User: The target is a DUF5675 domain-containing protein: MSKIILKTIKQPDCTLGVMTIEGSDFRCFTLELPDKGNASNVSCIPAGTYEYFKRVSNVNGNVIELRNVVGRKYVQVHTGNFTSDILGCILVGKTIADINSDGIPDVTSSGNTMKALLPILDDEGTITIERI

The starting antibody Fv, numbered sequentially along each chain, is: VH: QVQLQESGPGLVKPSQTLSLTCSFSGFEEEDQAQFIGWIRQPSGKGLEWLAHIHLLDDKSYNPSLKSRLTISKDTSKNQVSLKITSVTAADTAVYFCAHRPGYQSGYPYWGQGTLVTVSS VL: DIQMTQSTSSLSASVGDRVTITCRASQSIYDNLNWYQQKPGKAVKLLIYYVDDLQSGVPSRFSGSGSGTDYTLTISSLQQEDFATYFCQQDVSLPYTFGQGTKLEIK

Structure prediction before any mutation:
């Protein structure tokens, strides 16, 4: 079973992180909403270990989805560049940059990052999220 | 099945305010981060993005038109409205509303469009 | 504003042809590039988002490529229903601008 480790740091208007996979050289950056105490639609999710499973999302394509996130549904790791496009999901990317000039960090190459990530993962596994 | 339908006045006189409504239905639960946008197309011409609203009330406008545009939502009616003040003949176009579900790029769902003519 | 330029406004082709439509952005758009199809009197249809991701229900003969400022839409074997106008669009910076369109016509 794959084990994903996500280590993050708080920023004023987002949460930035680095994702790694136990037993692999894979690394990528992540982007989430800022920490607002797990408030629906405006916050990243709490630190902890969650089970994940692969699925095809009607709206996000091939993703992994986290099980049993308190008070949240459809928390996914998926493609996207900007915090304005998520309600608590985790975006992946190759680099961090402000690509739309709004003063909030973004991730780049998110689609290619997901295409590289998914084949490395088992169909089910865990993700451990550490908030620093 | 996501469905969008525009409604508008058909004919508006110059200097008046154009009001448009987009009625939508068929959103799935996982479509929580949803945008409804407005795009217009003058006859025989290209597409011009006007505005969109996140259903959690984040709004964006075309900067060149921002002083004349107001986008708003009525969540109890599943409607998004667009107002364009001080219209001229240049505002004659087919007006589309469109929906971007989830965090996907682009607008996968469009209404059929409603023609608005600005004429004396 | 980011200018999206489709240098070809009209293109003639036959059923079965391989067709390529190009789009250039005035600055880098970081793969935030979408392709749409419009037929006369019909609603606009999203074909491809994020450069090369195919929208659900779109035939596999459509594909996209590119990076930075230069992007292409390819139809590998043109069908009769593919005669339409094609628009590119960036959605990285406001306003989310469209290209002027490329009309694909029967030769």
């Amino acid at each position: 079973m794959s084990k994903i480790i996500l280590k993050t740091i708080k920023q004023p208007d987002c949460t930035l992180g680095v994702m790694t996979i136990e037993g692999s050289d894979f690394r990528c950056f992540t982007l989430e909403l800022p920490d607002k105490g797990n408030a629906s639609n405006v916050s990243c999710i709490p630190a902890g270990t969650y089970e994940y499973f692969k699925r095809v999302s009607n709206v996000n394509g091939n993703v992994i989805e986290l099980r049993n996130v308190v008070g949240r549904k459809y928390v996914q790791v998926h493609t996207g560049n900007f915090t304005s496009d998520i309600l608590g999901c985790i975006l992946v990317g190759k680099t961090i940059a402000d690509i739309n000039s709004d003063g909030i960090p973004d991730v780049t190459s998110s689609g290619n990052t997901m295409k590289a990530l998914l084949p490395i993962l088992d169909d089910e596994g865990t993700i451990t999220i550490e908030r620093i | 099945q996501v469905q969008l339908q525009e409604s508008g006045p058909g004919l508006v006189k110059p200097s008046q305010t154009l009001s448009l409504t987009c009625s939508f239905s068929g959103f799935e639960e996982e479509d929580q981060a949803q945008f409804i946008g407005w795009i217009r197309q003058p006859s025989g011409k290209g597409l011009e993005w006007l505005a969109h609203i996140h259903l959690l009330d984040d709004k964006s406008y075309n900067p060149s038109l921002k002083s004349r545009l107001t986008i708003s939502k009525d969540t109890s009616k599943n409607q998004v409205s667009l107002k364009i003040t001080s219209v001229t003949a240049a505002d004659t176009a087919v007006y589309f509303c469109a929906h971007r579900p989830g965090y996907q790029s682009g607008y996968p769902y469009w209404g059929q469009g409603t023609l608005v003519t600005v004429s004396s | 504003d980011i200018q999206m330029t489709q240098s070809t406004s009209s293109l003639s082709a036959s059923v079965g042809d391989r067709v390529t439509i190009t789009c250039r952005a005035s600055q880098s758009i970081y793969d935030n590039l979408n392709w749409y199809q419009q037929k006369p009197g019909k609603a606009v249809k999203l074909l491809i988002y994020y450069v090369d991701d195919l929208q659900s229900g779109v035939p596999s003969r459509f594909s996209g490529s590119g990076s930075g400022t230069d992007y292409t839409l390819t139809i590998s074997s043109l069908q009769q229903e593919d005669f339409a106008t094609y628009f590119c669009q960036q959605d990285v910076s406001l306003p989310y601008t469209f290209g002027q369109g490329t009309k694909l016509e029967i030769k």

Expert: Every structure, and every gain, loss or tie in binding, is computed rather than measured.

User: Does heavy Gln104 to Phe improve binding?

Expert: No, predicted binding is worse. The glutamine only grazes target Val59 and Asn60. The variant cannot be placed reliably, so the cause is unclear.

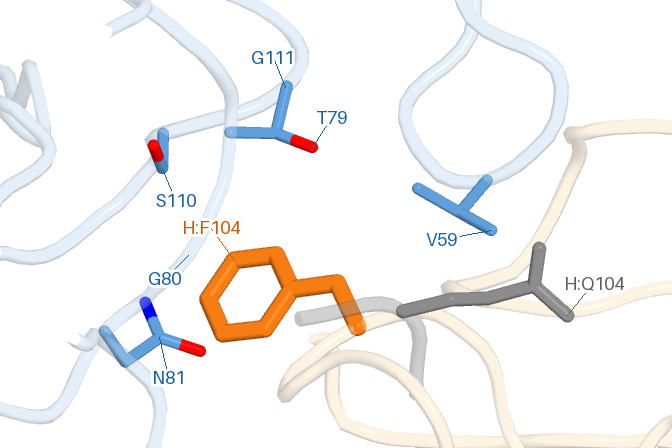
Heavy Gln104 to Phe is overlaid on the earlier pose near target Val59 and Thr79, with the old side chain gray, the new orange and the target blue. The close-ups each come from a single predicted structure, whose polar contacts are dashed; the text follows the consensus of the predictions, so the two can differ.

User: Heavy Ala33 to Val plus light Asp53 to Ala binds about as well as the template, our running best. True or false?

Expert: Probably false; the prediction leans worse. Heavy Ala33 rests against target Leu87, and light Asp53 forms a salt bridge with target Lys115. Losing that charge may hurt, but the substitutions come together and the new pose is uncertain.

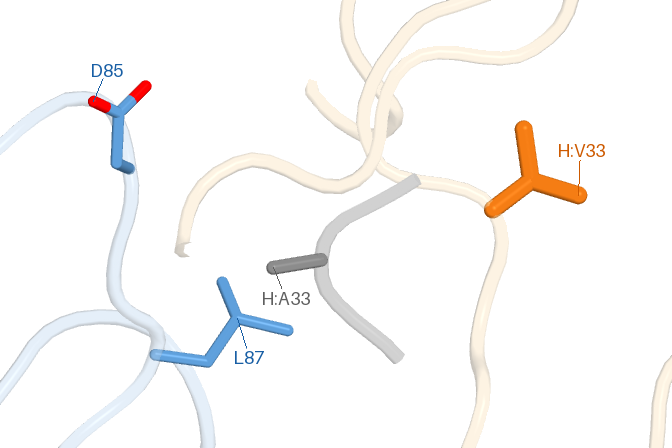
Heavy Ala33 to Val is overlaid on the earlier pose beside target Asp85 and Leu87.

User: Can I order light Tyr30 to Gln without losing binding?

Expert: No, binding is expected to drop. The tyrosine lies against target Ile99. No dependable pose emerges, but polar glutamine plausibly covers that hydrophobic side chain less well.

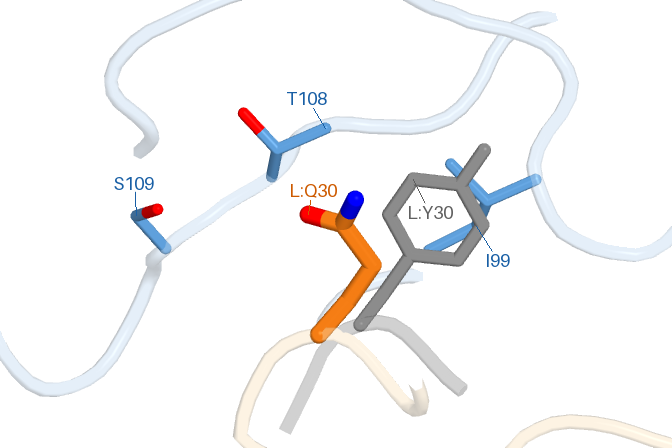
Light Tyr30 to Gln appears with target Ile99, Thr108 and Ser109.

User: Does heavy Glu29 to Pro retain less affinity than the template?

Expert: Yes, it is predicted to retain less. The glutamate contacts target Tyr74 and pairs with target Lys73. Proline removes the charge and restricts the backbone; either could matter, though its placement is unresolved.

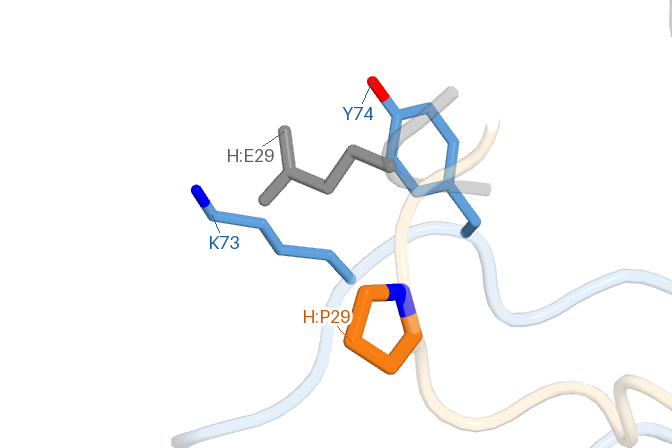
Heavy Glu29 to Pro is overlaid on the earlier pose near target Lys73 and Tyr74.

User: Do heavy Glu28 to Ser and heavy Gln32 to Tyr improve binding together?

Expert: No, modelled binding weakens. Heavy Glu28 hydrogen-bonds to target Asn58, while heavy Gln32 skims target Asn41 and Leu87. With paired substitutions and no trustworthy pose, neither can take the blame.

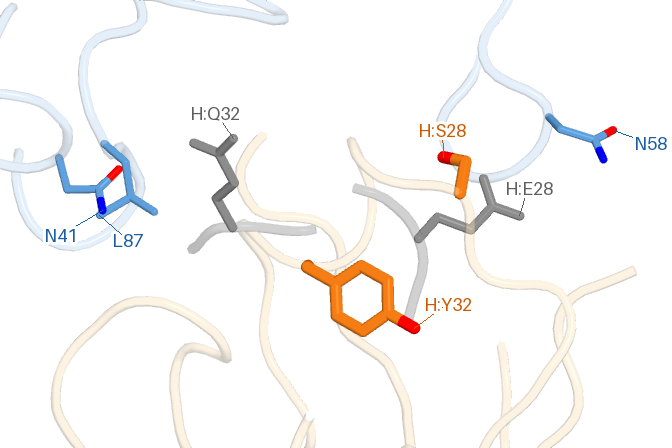
Heavy Glu28 to Ser and Gln32 to Tyr appear with target Asn41, Asn58 and Leu87.

User: Light Asn32 to Tyr binds about like the template. True or false?

Expert: False; it is predicted to bind worse. The asparagine hydrogen-bonds to target Asn81. A rigid ring may fit poorly there, although the variant's geometry is uncertain.

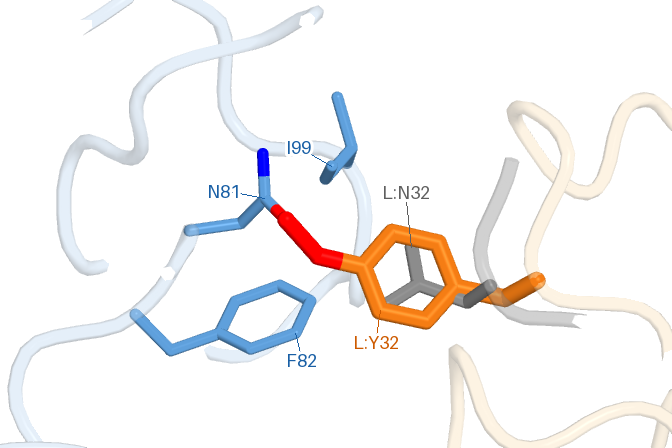
Light Asn32 to Tyr is shown beside target Asn81, Phe82 and Ile99.

User: Can I safely order heavy Glu30 to Asp with heavy Tyr103 to Leu?

Expert: No, expect binding to fall. Heavy Glu30 forms a salt bridge with target Arg55 and hydrogen bonds with Ser57 and Gln76. Heavy Tyr103 nestles among target Asn60, His78, Asp85, Ile86 and Cys89. Shorter aspartate might miss its partners, but this round neither isolates that substitution nor yields a reliable pose.

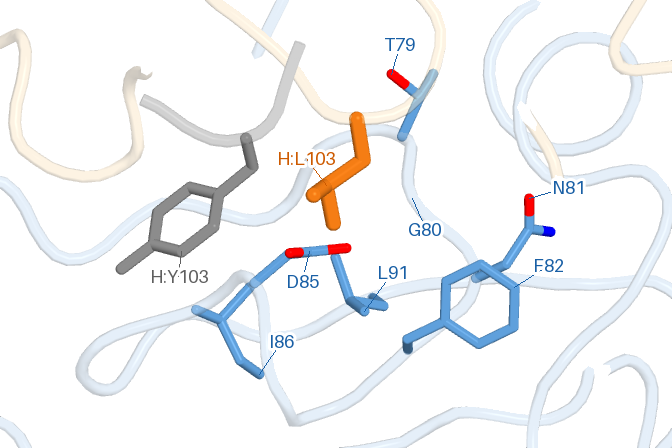
Heavy Tyr103 to Leu appears near target Thr79, Asp85 and Ile86.

User: Does heavy Tyr103 to Gly retain less affinity?

Expert: No, its predicted affinity is far higher, and it becomes the template. The ring's contacts in CDR-H3 disappear, including its hydrogen bond to the target Leu87 backbone, and heavy Ala33 leaves that leucine too. Glycine keeps the backbone hydrogen bond to target Asn60 and adds one to Thr79. Removing bulk may let the loop settle better.

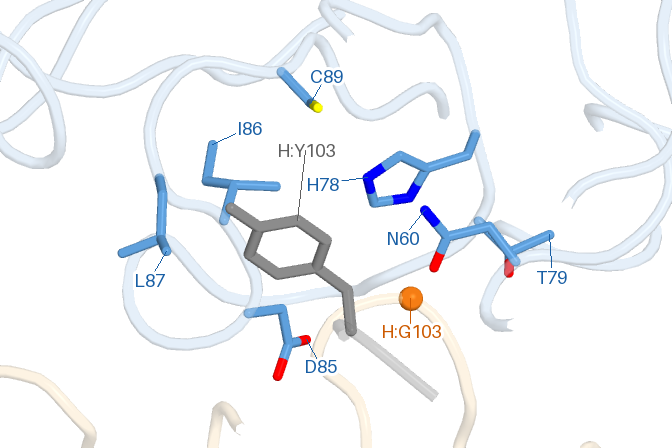
Heavy Tyr103 to Gly is shown with target Asn60, His78, Thr79 and Leu87.

User: Does heavy Leu55 to Trp plus light Ser93 to Asn strengthen binding?

Expert: No, computed binding is worse. Heavy Leu55 brushes target Leu87, whereas tryptophan finds no lasting contact. Light 93 goes from grazing target Asn100 to hydrogen-bonding with the Ile99 backbone, yet the pair still loses.

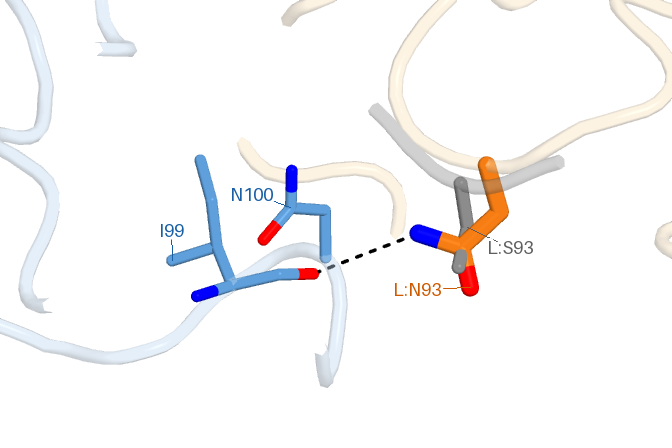
Light Ser93 to Asn appears beside target Ile99 and Asn100.

User: Heavy Asp31 to Phe with heavy Gln104 to Phe matches the template. True or false?

Expert: False; predicted binding declines. Heavy Asp31 has no steady partner, and its replacement only skims target Tyr74, Leu87 and Cys89. Heavy 104 grazes target Val59 either way. Contacts even increase elsewhere, so they don't explain the decline, though heavy Phe104 also loses alone.

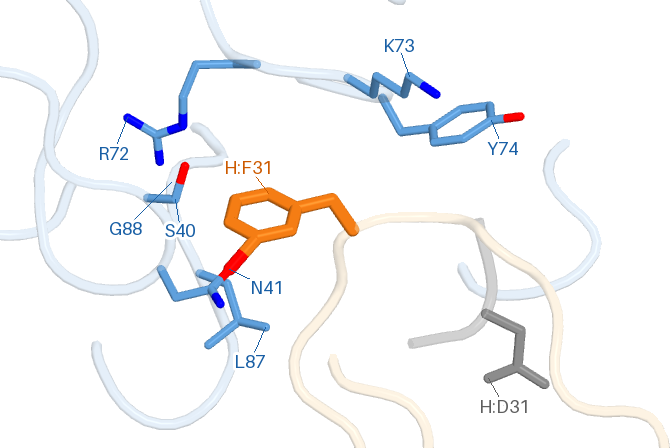
Heavy Asp31 to Phe appears near target Tyr74 and Leu87, with the old binder overlaid on the new pose.

User: Can I order heavy Asp31 to Tyr with heavy Gly103 to Ser without losing binding?

Expert: Yes, binding is predicted to hold steady, and the template stays. The tyrosine just reaches target Leu87. Serine hydrogen-bonds to target Asn60 and Thr79, as glycine does, while also bonding to the Val59 backbone and touching His78. A small side chain seems tolerable here.

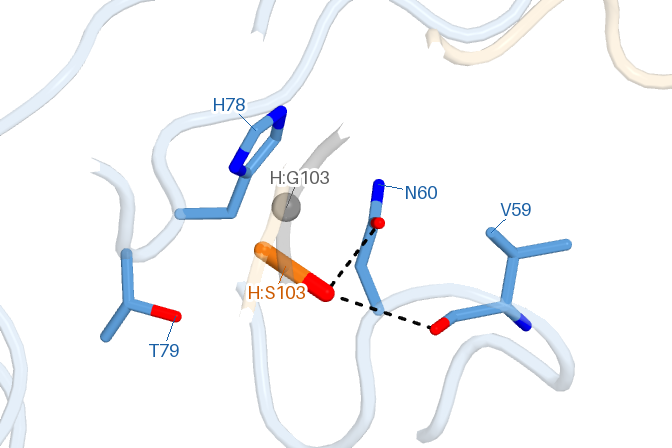
Heavy Gly103 to Ser is shown among target Val59, Asn60, His78 and Thr79.

User: Does light Asp31 to Arg retain less affinity?

Expert: Yes, far less in the prediction. Both residues only brush target Ser109 and Asn112. Elsewhere, light Tyr50 loses its hydrogen bond to target Asn81, while heavy Glu29 gains contact with target Ser57. The lost bond or reversed charge may contribute, but local contacts don't explain so large a drop.

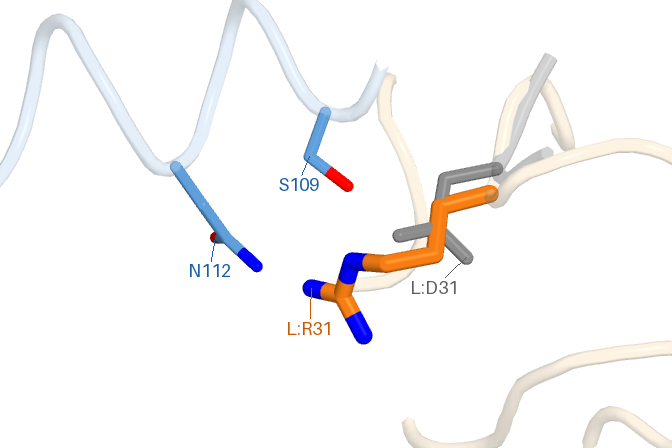
Light Asp31 to Arg appears beside target Ser109 and Asn112.

User: Does heavy Glu29 to Asp with heavy Arg100 to Thr help?

Expert: No, modelled binding worsens. Heavy 29 loosens its contact with target Tyr74, and threonine gives up the arginine's salt bridge to target Asp85. Heavy Gly103 also loses its bond to target Asn60. New contacts from heavy Glu28 and Glu30 apparently cannot compensate.

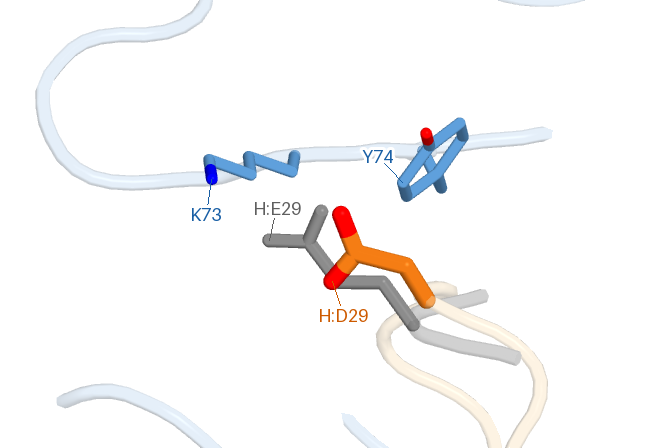
Heavy Glu29 to Asp is shown with target Lys73 and Tyr74.

User: Heavy Glu29 to Asp with heavy Gln34 to Leu ties the template. True or false?

Expert: False; it is predicted to bind better, and both substitutions enter the template. Aspartate keeps the contact with target Tyr74 and adds a hydrogen bond to it. Leucine settles against target Asp85 and Leu87, where glutamine has no stable contact. Since heavy Asp29 also features in the previous round, that loss more likely reflects removing heavy Arg100.

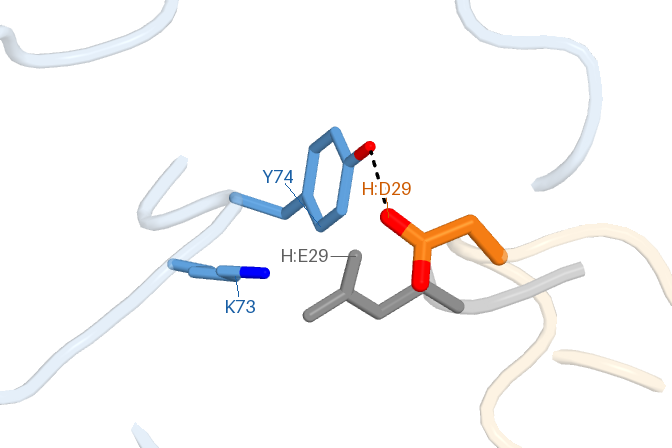
Heavy Glu29 to Asp appears beside target Lys73 and Tyr74.

User: Can I order heavy Leu55 to Val with light Asn32 to Arg without sacrificing binding?

Expert: Yes, binding is expected to improve, and both carry forward. Valine preserves contact with target Leu87, which heavy Leu56 now also touches. Arginine keeps the hydrogen bond to target Asn81, lies along Phe82 and forms a salt bridge with Asp85. Its flexibility and charge may suit this spot better than tyrosine's ring, though its contribution isn't isolated.

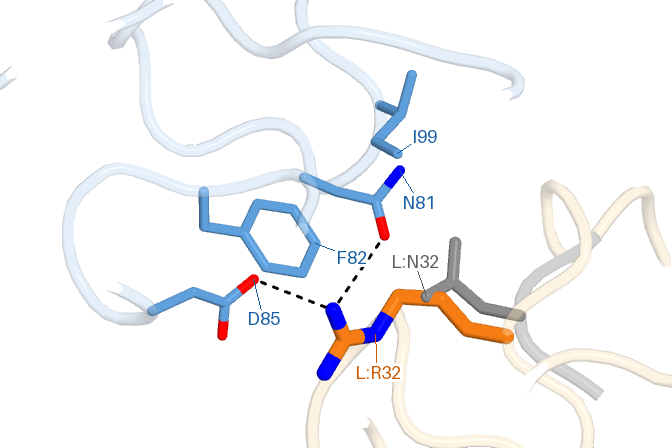
Light Asn32 to Arg is shown with target Asn81, Phe82 and Asp85.

User: Which design ranks best overall?

Expert: This latest template, which has a confidently modelled interface and is predicted to bind far better than the start: VH: QVQLQESGPGLVKPSQTLSLTCSFSGFEDEDQALFIGWIRQPSGKGLEWLAHIHVLDDKSYNPSLKSRLTISKDTSKNQVSLKITSVTAADTAVYFCAHRPGGQSGYPYWGQGTLVTVSS VL: DIQMTQSTSSLSASVGDRVTITCRASQSIYDRLNWYQQKPGKAVKLLIYYVDDLQSGVPSRFSGSGSGTDYTLTISSLQQEDFATYFCQQDVSLPYTFGQGTKLEIK

It carries heavy Asp29, Leu34, Val55 and Gly103, plus light Arg32.

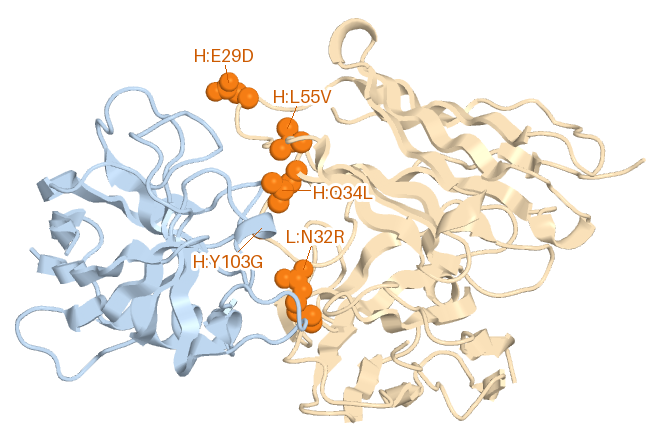
The final complex shows the target in pale blue and the binder in pale orange, with side chains changed from the start as orange spheres.

User: What does this target want from a binder?

Expert: The predictions most clearly favor a small residue at heavy 103, glycine or possibly serine, hydrogen-bonding to target Asn60. The favored design also matches charges: heavy Arg100 and light Arg32 meet target Asp85, heavy Glu30 meets target Arg55, and light Asp52 and Asp53 meet target Lys115.

Aliphatic residues at heavy 34, 55 and 56 cover target Leu87, while light Tyr30 and Val92 cover target Ile99. Hydrogen bonds link heavy Glu28 to target Asn58, heavy Asp29 to target Tyr74, and light Tyr50 to target Asn81.

The predictions disfavor heavy Pro29 and Phe104, light Gln30 and Tyr32, and especially light Arg31. On weaker evidence from paired substitutions, they also discourage shortening heavy Glu30, enlarging heavy 55 or removing heavy Arg100.